A protein surface that mixes charged side chains with small nonpolar patches poses a chemical problem: a binder must shield the oily parts from water while offering partners to any charges it buries. Here that surface belongs to nicotinamide-nucleotide adenylyltransferase 1 from Sulfolobales.

Target sequence: MRALFPGRFQPFHLGHLQVVKWLLDRYEELIIMIGSGQESHSPYNPFTAGERLVMVKESLAETGIDLRKVVIFPVMESFTSKNWIRIVEMYSPHFDVIISGNPLVYTVAKEAGYMVERVPMFNRDIYNATRIRKLIMENDLKWMECVPKSVSQFIRDIKGDERIRDVTKNDYTED

The starting design is a three-helix minibinder of 63 residues: SQRDAEERFEAEEFEELADLLDLFTNEELDRLADLYEDYEDTGSDSSFKKFMTYARKLLRKSR

Every structure and binding outcome here is computed, and none is measured. Each candidate is made from the best design so far and compared with it, and its changes carry forward only if it does better.

## Candidate 1

Does E37D/Y39R reduce the binder's hold on the target? Yes, the predicted hold is reduced. In helix 2, binder E37 only grazes target H13, H16 and A129, and binder Y39 has no steady partner. The changes shorten an acid and add a positive charge, but the variant cannot be placed reliably, and the old contacts do not explain the loss.

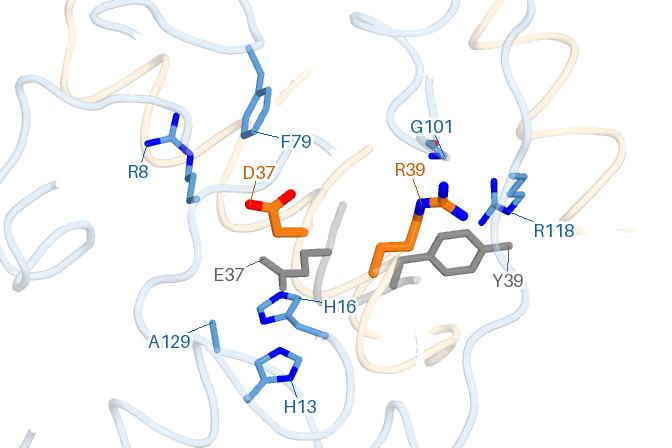
E37D/Y39R near target R8, H13, H16 and A129, with old side chains gray, new ones orange and target residues blue. Throughout, dashed lines are the polar contacts of just the one model drawn; the discussion ignores those that don't recur across predictions.

## Candidate 2

Is F14M/D34Q/E40D expected to increase affinity? No, a decrease is expected. Binder F14 rests on target P103, binder D34 forms salt bridges with target R8 and R133, and binder E40 lies against target M121. The variant's position is uncertain. Losing the ring, the charge or the reach could each contribute.

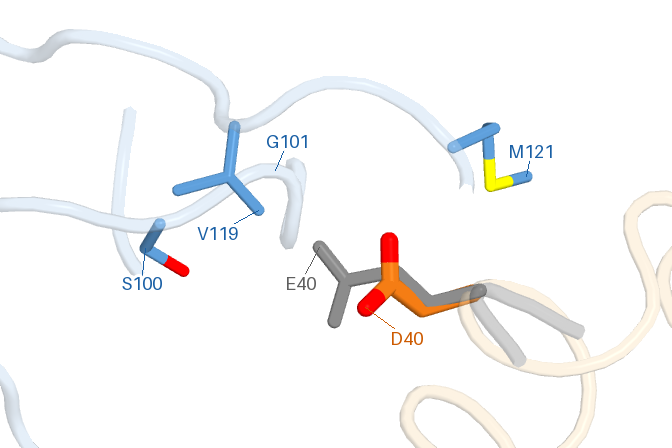
E40D, laid onto the earlier pose, with target S100, G101 and M121.

## Candidate 3

How does A18E/D41Q alter recognition of the target? Predicted recognition worsens. Binder A18 sits against target T107, its backbone hydrogen-bonded to target K82, while binder D41 pairs with target R124. No dependable arrangement emerges. Glutamate may crowd helix 1's contact, and neutral glutamine cannot keep the salt bridge.

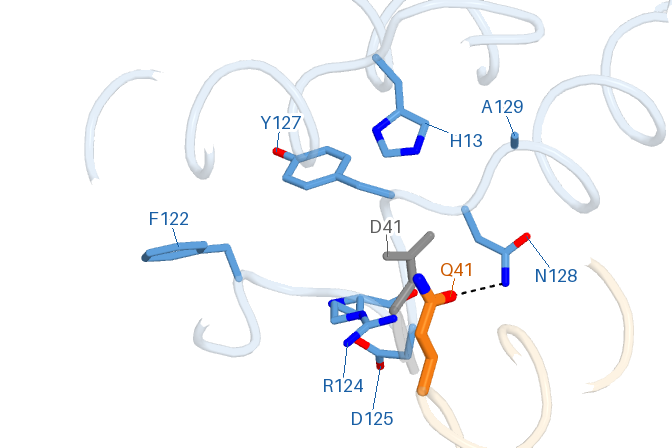
D41Q with target H13, R124 and N128.

## Candidate 4

Does A18L/D30A weaken or strengthen binding? It weakens predicted binding. Binder D30 hydrogen-bonds to target S36, N45 and S78, which an alanine side chain cannot do, and leucine adds bulk near target T107. Either could matter, but the model offers no trustworthy placement to check.

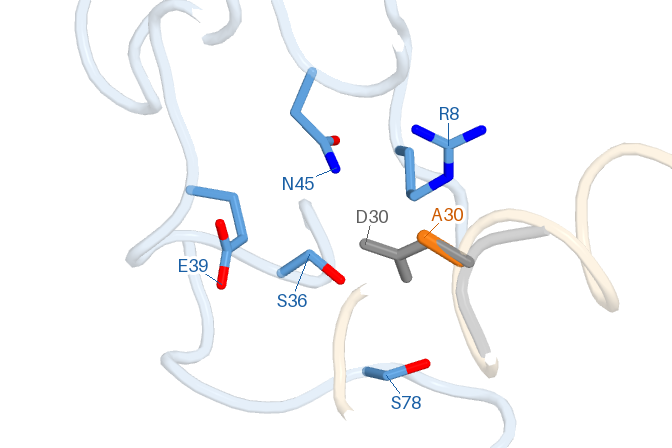
D30A, laid onto the earlier pose, with target R8, S36, N45 and S78.

## Candidate 5

Is the Q2Y/Y36W/F51Y variant a stronger binder? Yes, it is predicted to be stronger, and all three changes carry forward. Binder W36 keeps tyrosine's contacts with target N102 and P103 and adds a hydrogen bond to the backbone of target G101. Binder Y51 now brushes target P103 and L104, while binder position 2 still lacks a steady partner. Better coverage of this patch plausibly helps, though no change is isolated.

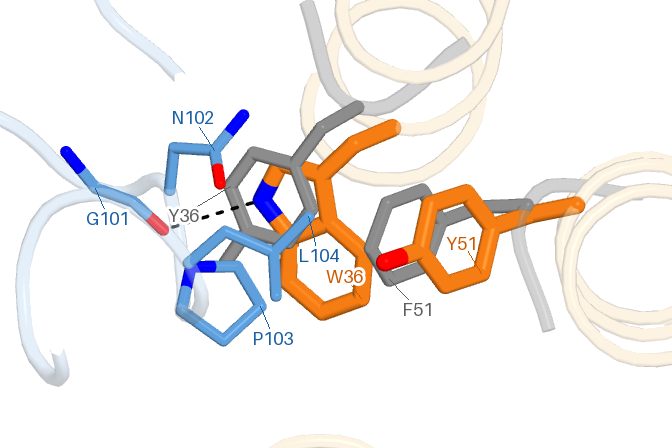
Y36W/F51Y with target G101, N102, P103 and L104.

## Candidate 6

Does L17Y/L29K loosen the binder's grip? Yes, the modelled grip is looser. Binder position 17 still touches target L104. Binder K29 keeps target S78 but trades target S81 for T80, and binder D30 loses its hydrogen bond to that same S78. A charge may suit this spot less than leucine does, and new contacts near the binder's N-terminus do not compensate.

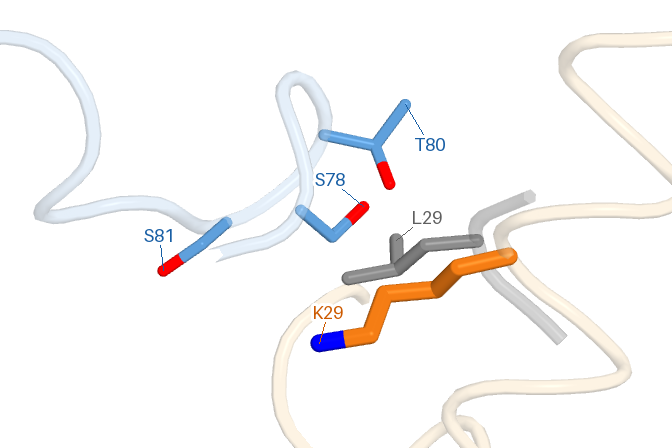
L29K with target S78, T80 and S81.

## Candidate 7

Should N26K/D30S/D41W raise affinity? No, it is expected to fall. Binder W41 leaves target R124 and spreads across target H13, G15, H16 and V19. However, binder K26 loses asparagine's faint contacts, and binder S30 gives up aspartate's hydrogen bonds and its salt bridge to target R8. Together with candidate 4, this suggests that the aspartate's polar network matters.

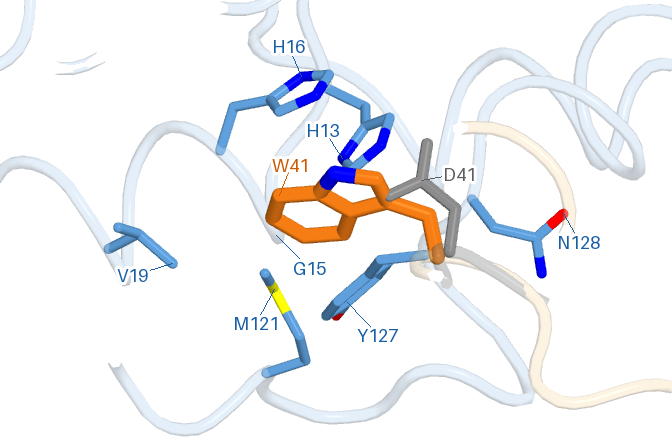
D41W, with the old binder laid onto the new pose, beside target H13, G15, H16 and V19.

## Candidate 8

What does E27R/D34S do to recognition? Predicted recognition stays about the same, so neither change is kept. Binder position 27 remains peripheral. Binder S34 replaces salt bridges to target R8 and R133 with a hydrogen bond to R8. Nearby acids may compensate: binder E37 now pairs with target R8, and binder D38 hydrogen-bonds to target T130.

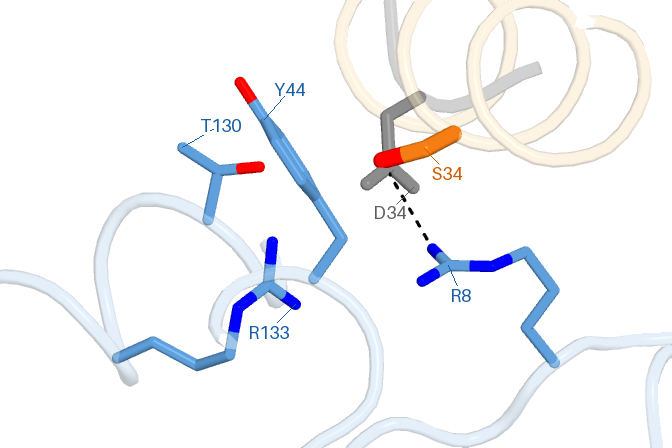
D34S with target R8, Y44, T130 and R133.

## Candidate 9

Does R31M/W36L weaken or strengthen binding? It greatly strengthens predicted binding, and both changes carry forward. Binder M31 lies against target Y44 as arginine did, but without a positive charge. Binder L36 gives up the hydrogen bond to target G101, keeps target N102 and P103, and reaches target L104.

The whole binder shifts, bringing its F14 against target L104 and T107 and its E15 against T107, while its L17 loses contact. A smaller nonpolar residue at 36 may let the helices settle better, although the methionine could share the credit.

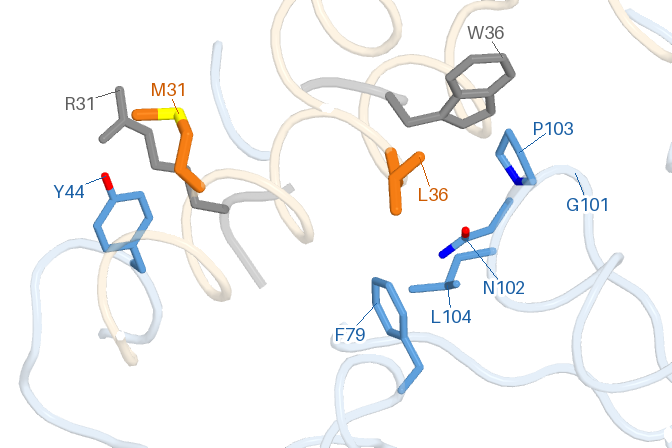
R31M/W36L with target Y44, N102, P103 and L104.

## Candidate 10

Does E15D/Y39D reduce the binder's hold? Yes, the predicted hold drops sharply. Binder E15 lies along target T107 and E111, and binder Y39 now covers target P103. The variant finds no convincing position. Shortening the glutamate may cost packing without relieving repulsion, while aspartate is a poor substitute for a ring against proline.

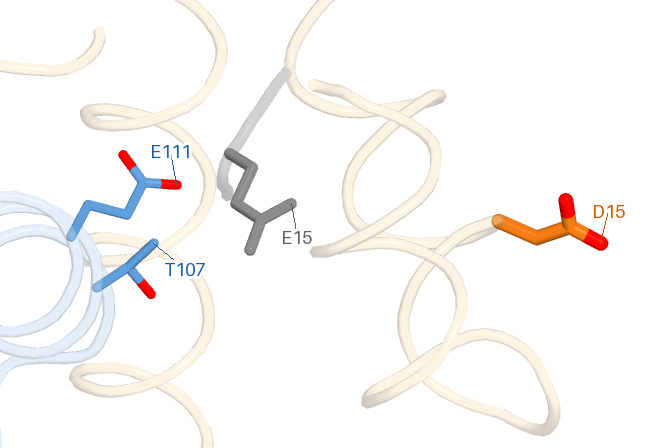
E15D, laid onto the earlier pose, with target T107 and E111.

## Candidate 11

Is E40L/T42L/G43M expected to increase affinity? No, a large decrease is expected. Binder E40 hydrogen-bonds to the backbone of target G101, binder T42 meets target N128, and binder G43 skims target M121. The new contacts are uncertain. Leucine's side chain cannot supply that hydrogen bond, and replacing glycine may strain the loop after helix 2.

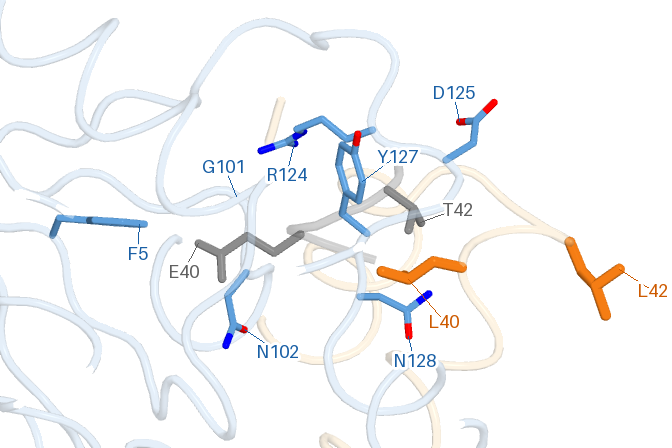
E40L/T42L, laid onto the earlier pose, with target G101, N102, R124 and N128.

## Candidate 12

How does E10F/L29N affect recognition? Modelled recognition becomes much worse. Binder E10 touches target P103 and binder L29 touches target T80, but neither replacement keeps a steady partner. Binder E15 also loses its packing against target T107 and E111. As in candidate 6, a polar replacement at 29 accompanies a loss, suggesting that leucine's nonpolar surface is useful.

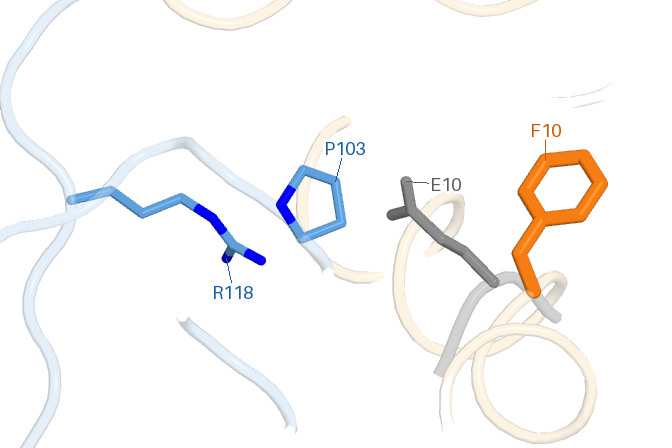
E10F with target P103 and R118.

## Candidate 13

Is the A18G/D22N/E37I variant a stronger binder? No, it is predicted to be far weaker. Binder E37 grips target R8 through a salt bridge and a hydrogen bond to its backbone, neither of which isoleucine's side chain can offer. Binder A18 and D22 sit by target K82, and glycine may destabilize helix 1. Without a reliable bound structure, these explanations remain tentative.

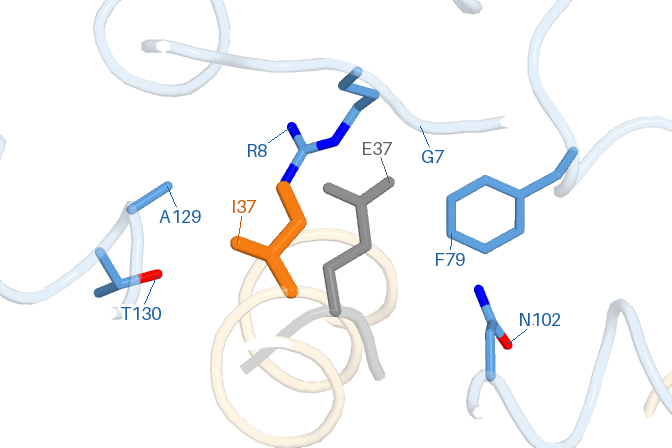
E37I, laid onto the earlier pose, with target R8 and F79.

## Candidate 14

Does E10S/D22N loosen the binder's grip? Yes, the computed grip is much looser. Binder E10 rests against target P103, and binder D22 against target K82. The model cannot settle on a placement. Serine may be too short to reach the proline, and asparagine removes a negative charge beside the lysine.

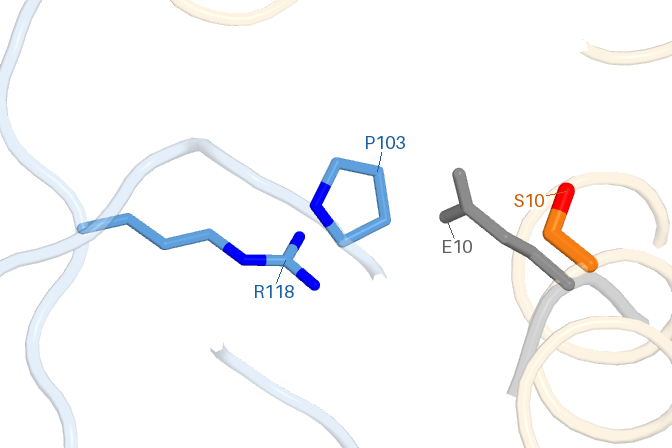
E10S with target P103 and R118.

## Candidate 15

Should D22N/Y51L raise affinity? Yes, an increase is expected, and both changes carry forward. Binder N22 lets go of target K82, while binder L51, in helix 3, keeps tyrosine's contact with target P103. Binder A18 now rests on target K82, binder L32 meets target T80, and binder D34 hydrogen-bonds to target T130.

Leucine may allow a snugger fit. Because D22N is tolerated here, its companions become the likelier causes of the losses in candidates 13 and 14.

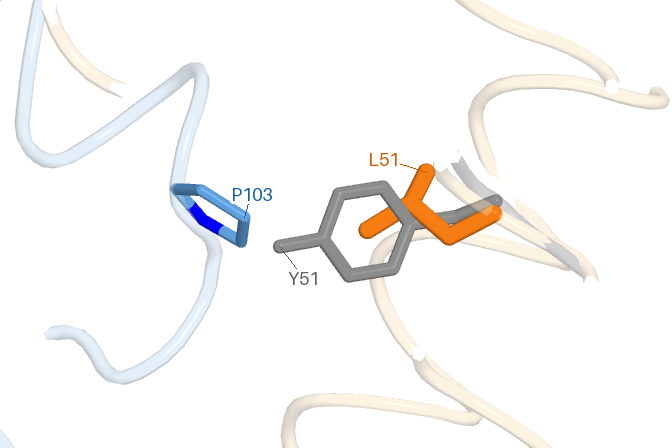
Y51L with target P103.

## Candidate 16

Does E15L/L21Y/T42K weaken or strengthen binding? It greatly weakens predicted binding. Binder L21 nestles among target T80, S81 and L104, where tyrosine may be too bulky. E15L removes a like charge near target E111, yet T42K adds a positive one beside target N128, in an arginine-rich region. No credible complex emerges to separate these effects.

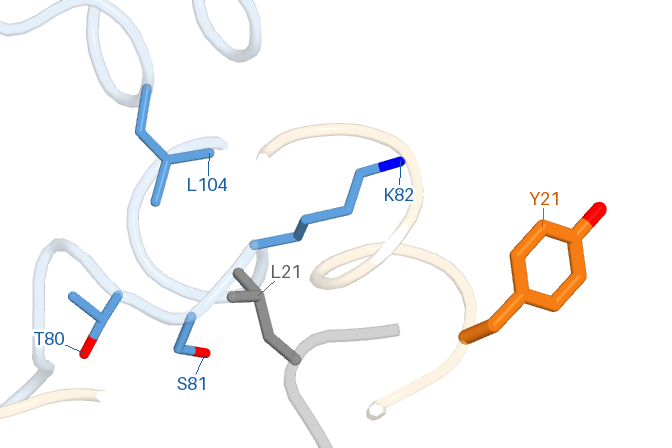
L21Y, laid onto the earlier pose, with target T80, S81, K82 and L104.

## Candidate 17

How does E7F/E15D/L21F alter recognition? Predicted recognition worsens greatly. Binder F7 exchanges a salt bridge with target R118 for contact with target Y106. Binder D15 loses glutamate's packing but stays near the negative charge of target E111. Binder F21 retains leucine's partners, so the contacts point more toward the other two changes.

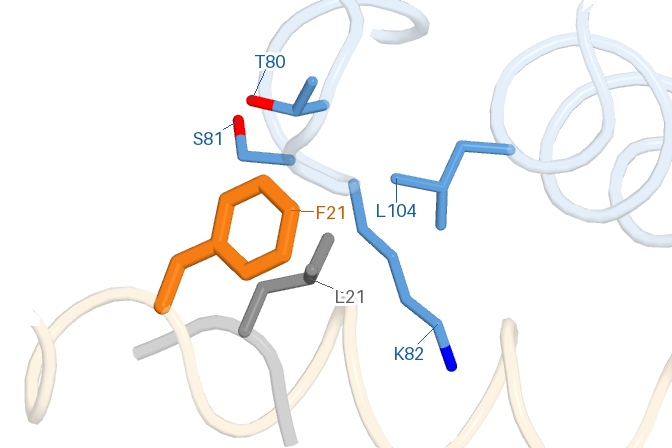
L21F with target T80, S81, K82 and L104.

## What the predictions favor

The best design overall is candidate 15, which carries Q2Y/D22N/R31M/Y36L/F51L and is predicted to bind far better than the start.

Its sequence: SYRDAEERFEAEEFEELADLLNLFTNEELDMLADLLEDYEDTGSDSSFKKLMTYARKLLRKSR

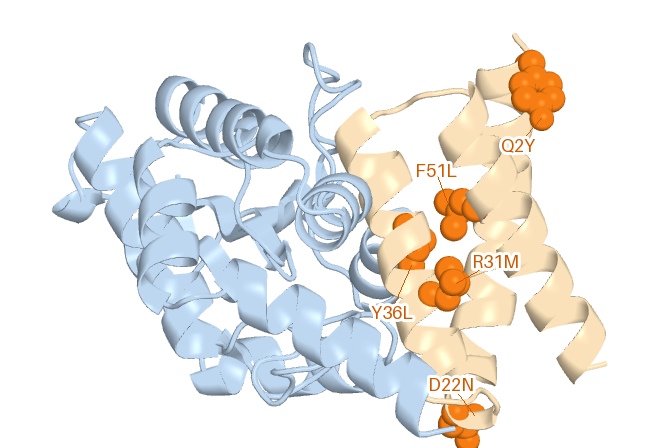
The final complex, with the target pale blue, the binder pale orange and side chains that differ from the start as orange spheres.

The predictions favor nonpolar cover over target P103 and L104 and their neighbors, supplied by binder F14, L36, Y39 and L51. The best design has leucine in place of larger rings at 36 and 51. Binder L21, L29 and L32 gather around target T80, and binder M31 lies against target Y44.

Around this core, they favor acids on helix 2. Binder D34 and E37 pair with target R8, and D34 also with target R133, although serine is tolerated at 34 in an earlier design. Binder D30, E40 and D41 hydrogen-bond to target N45, G101 and H13, respectively. On helix 1, binder E7 and D19 pair with target R118 and K82, while binder E15 reaches target T107 despite a nearby like charge.

Since every candidate combines changes, advice on single positions is an inference. With that caution, the predictions favor keeping alanine at binder position 18 and glutamate at 10 and 15, and avoiding rings at 21, polar residues at 29, charges at 39, and the loss of acids at 7, 30, 37, 40 and 41.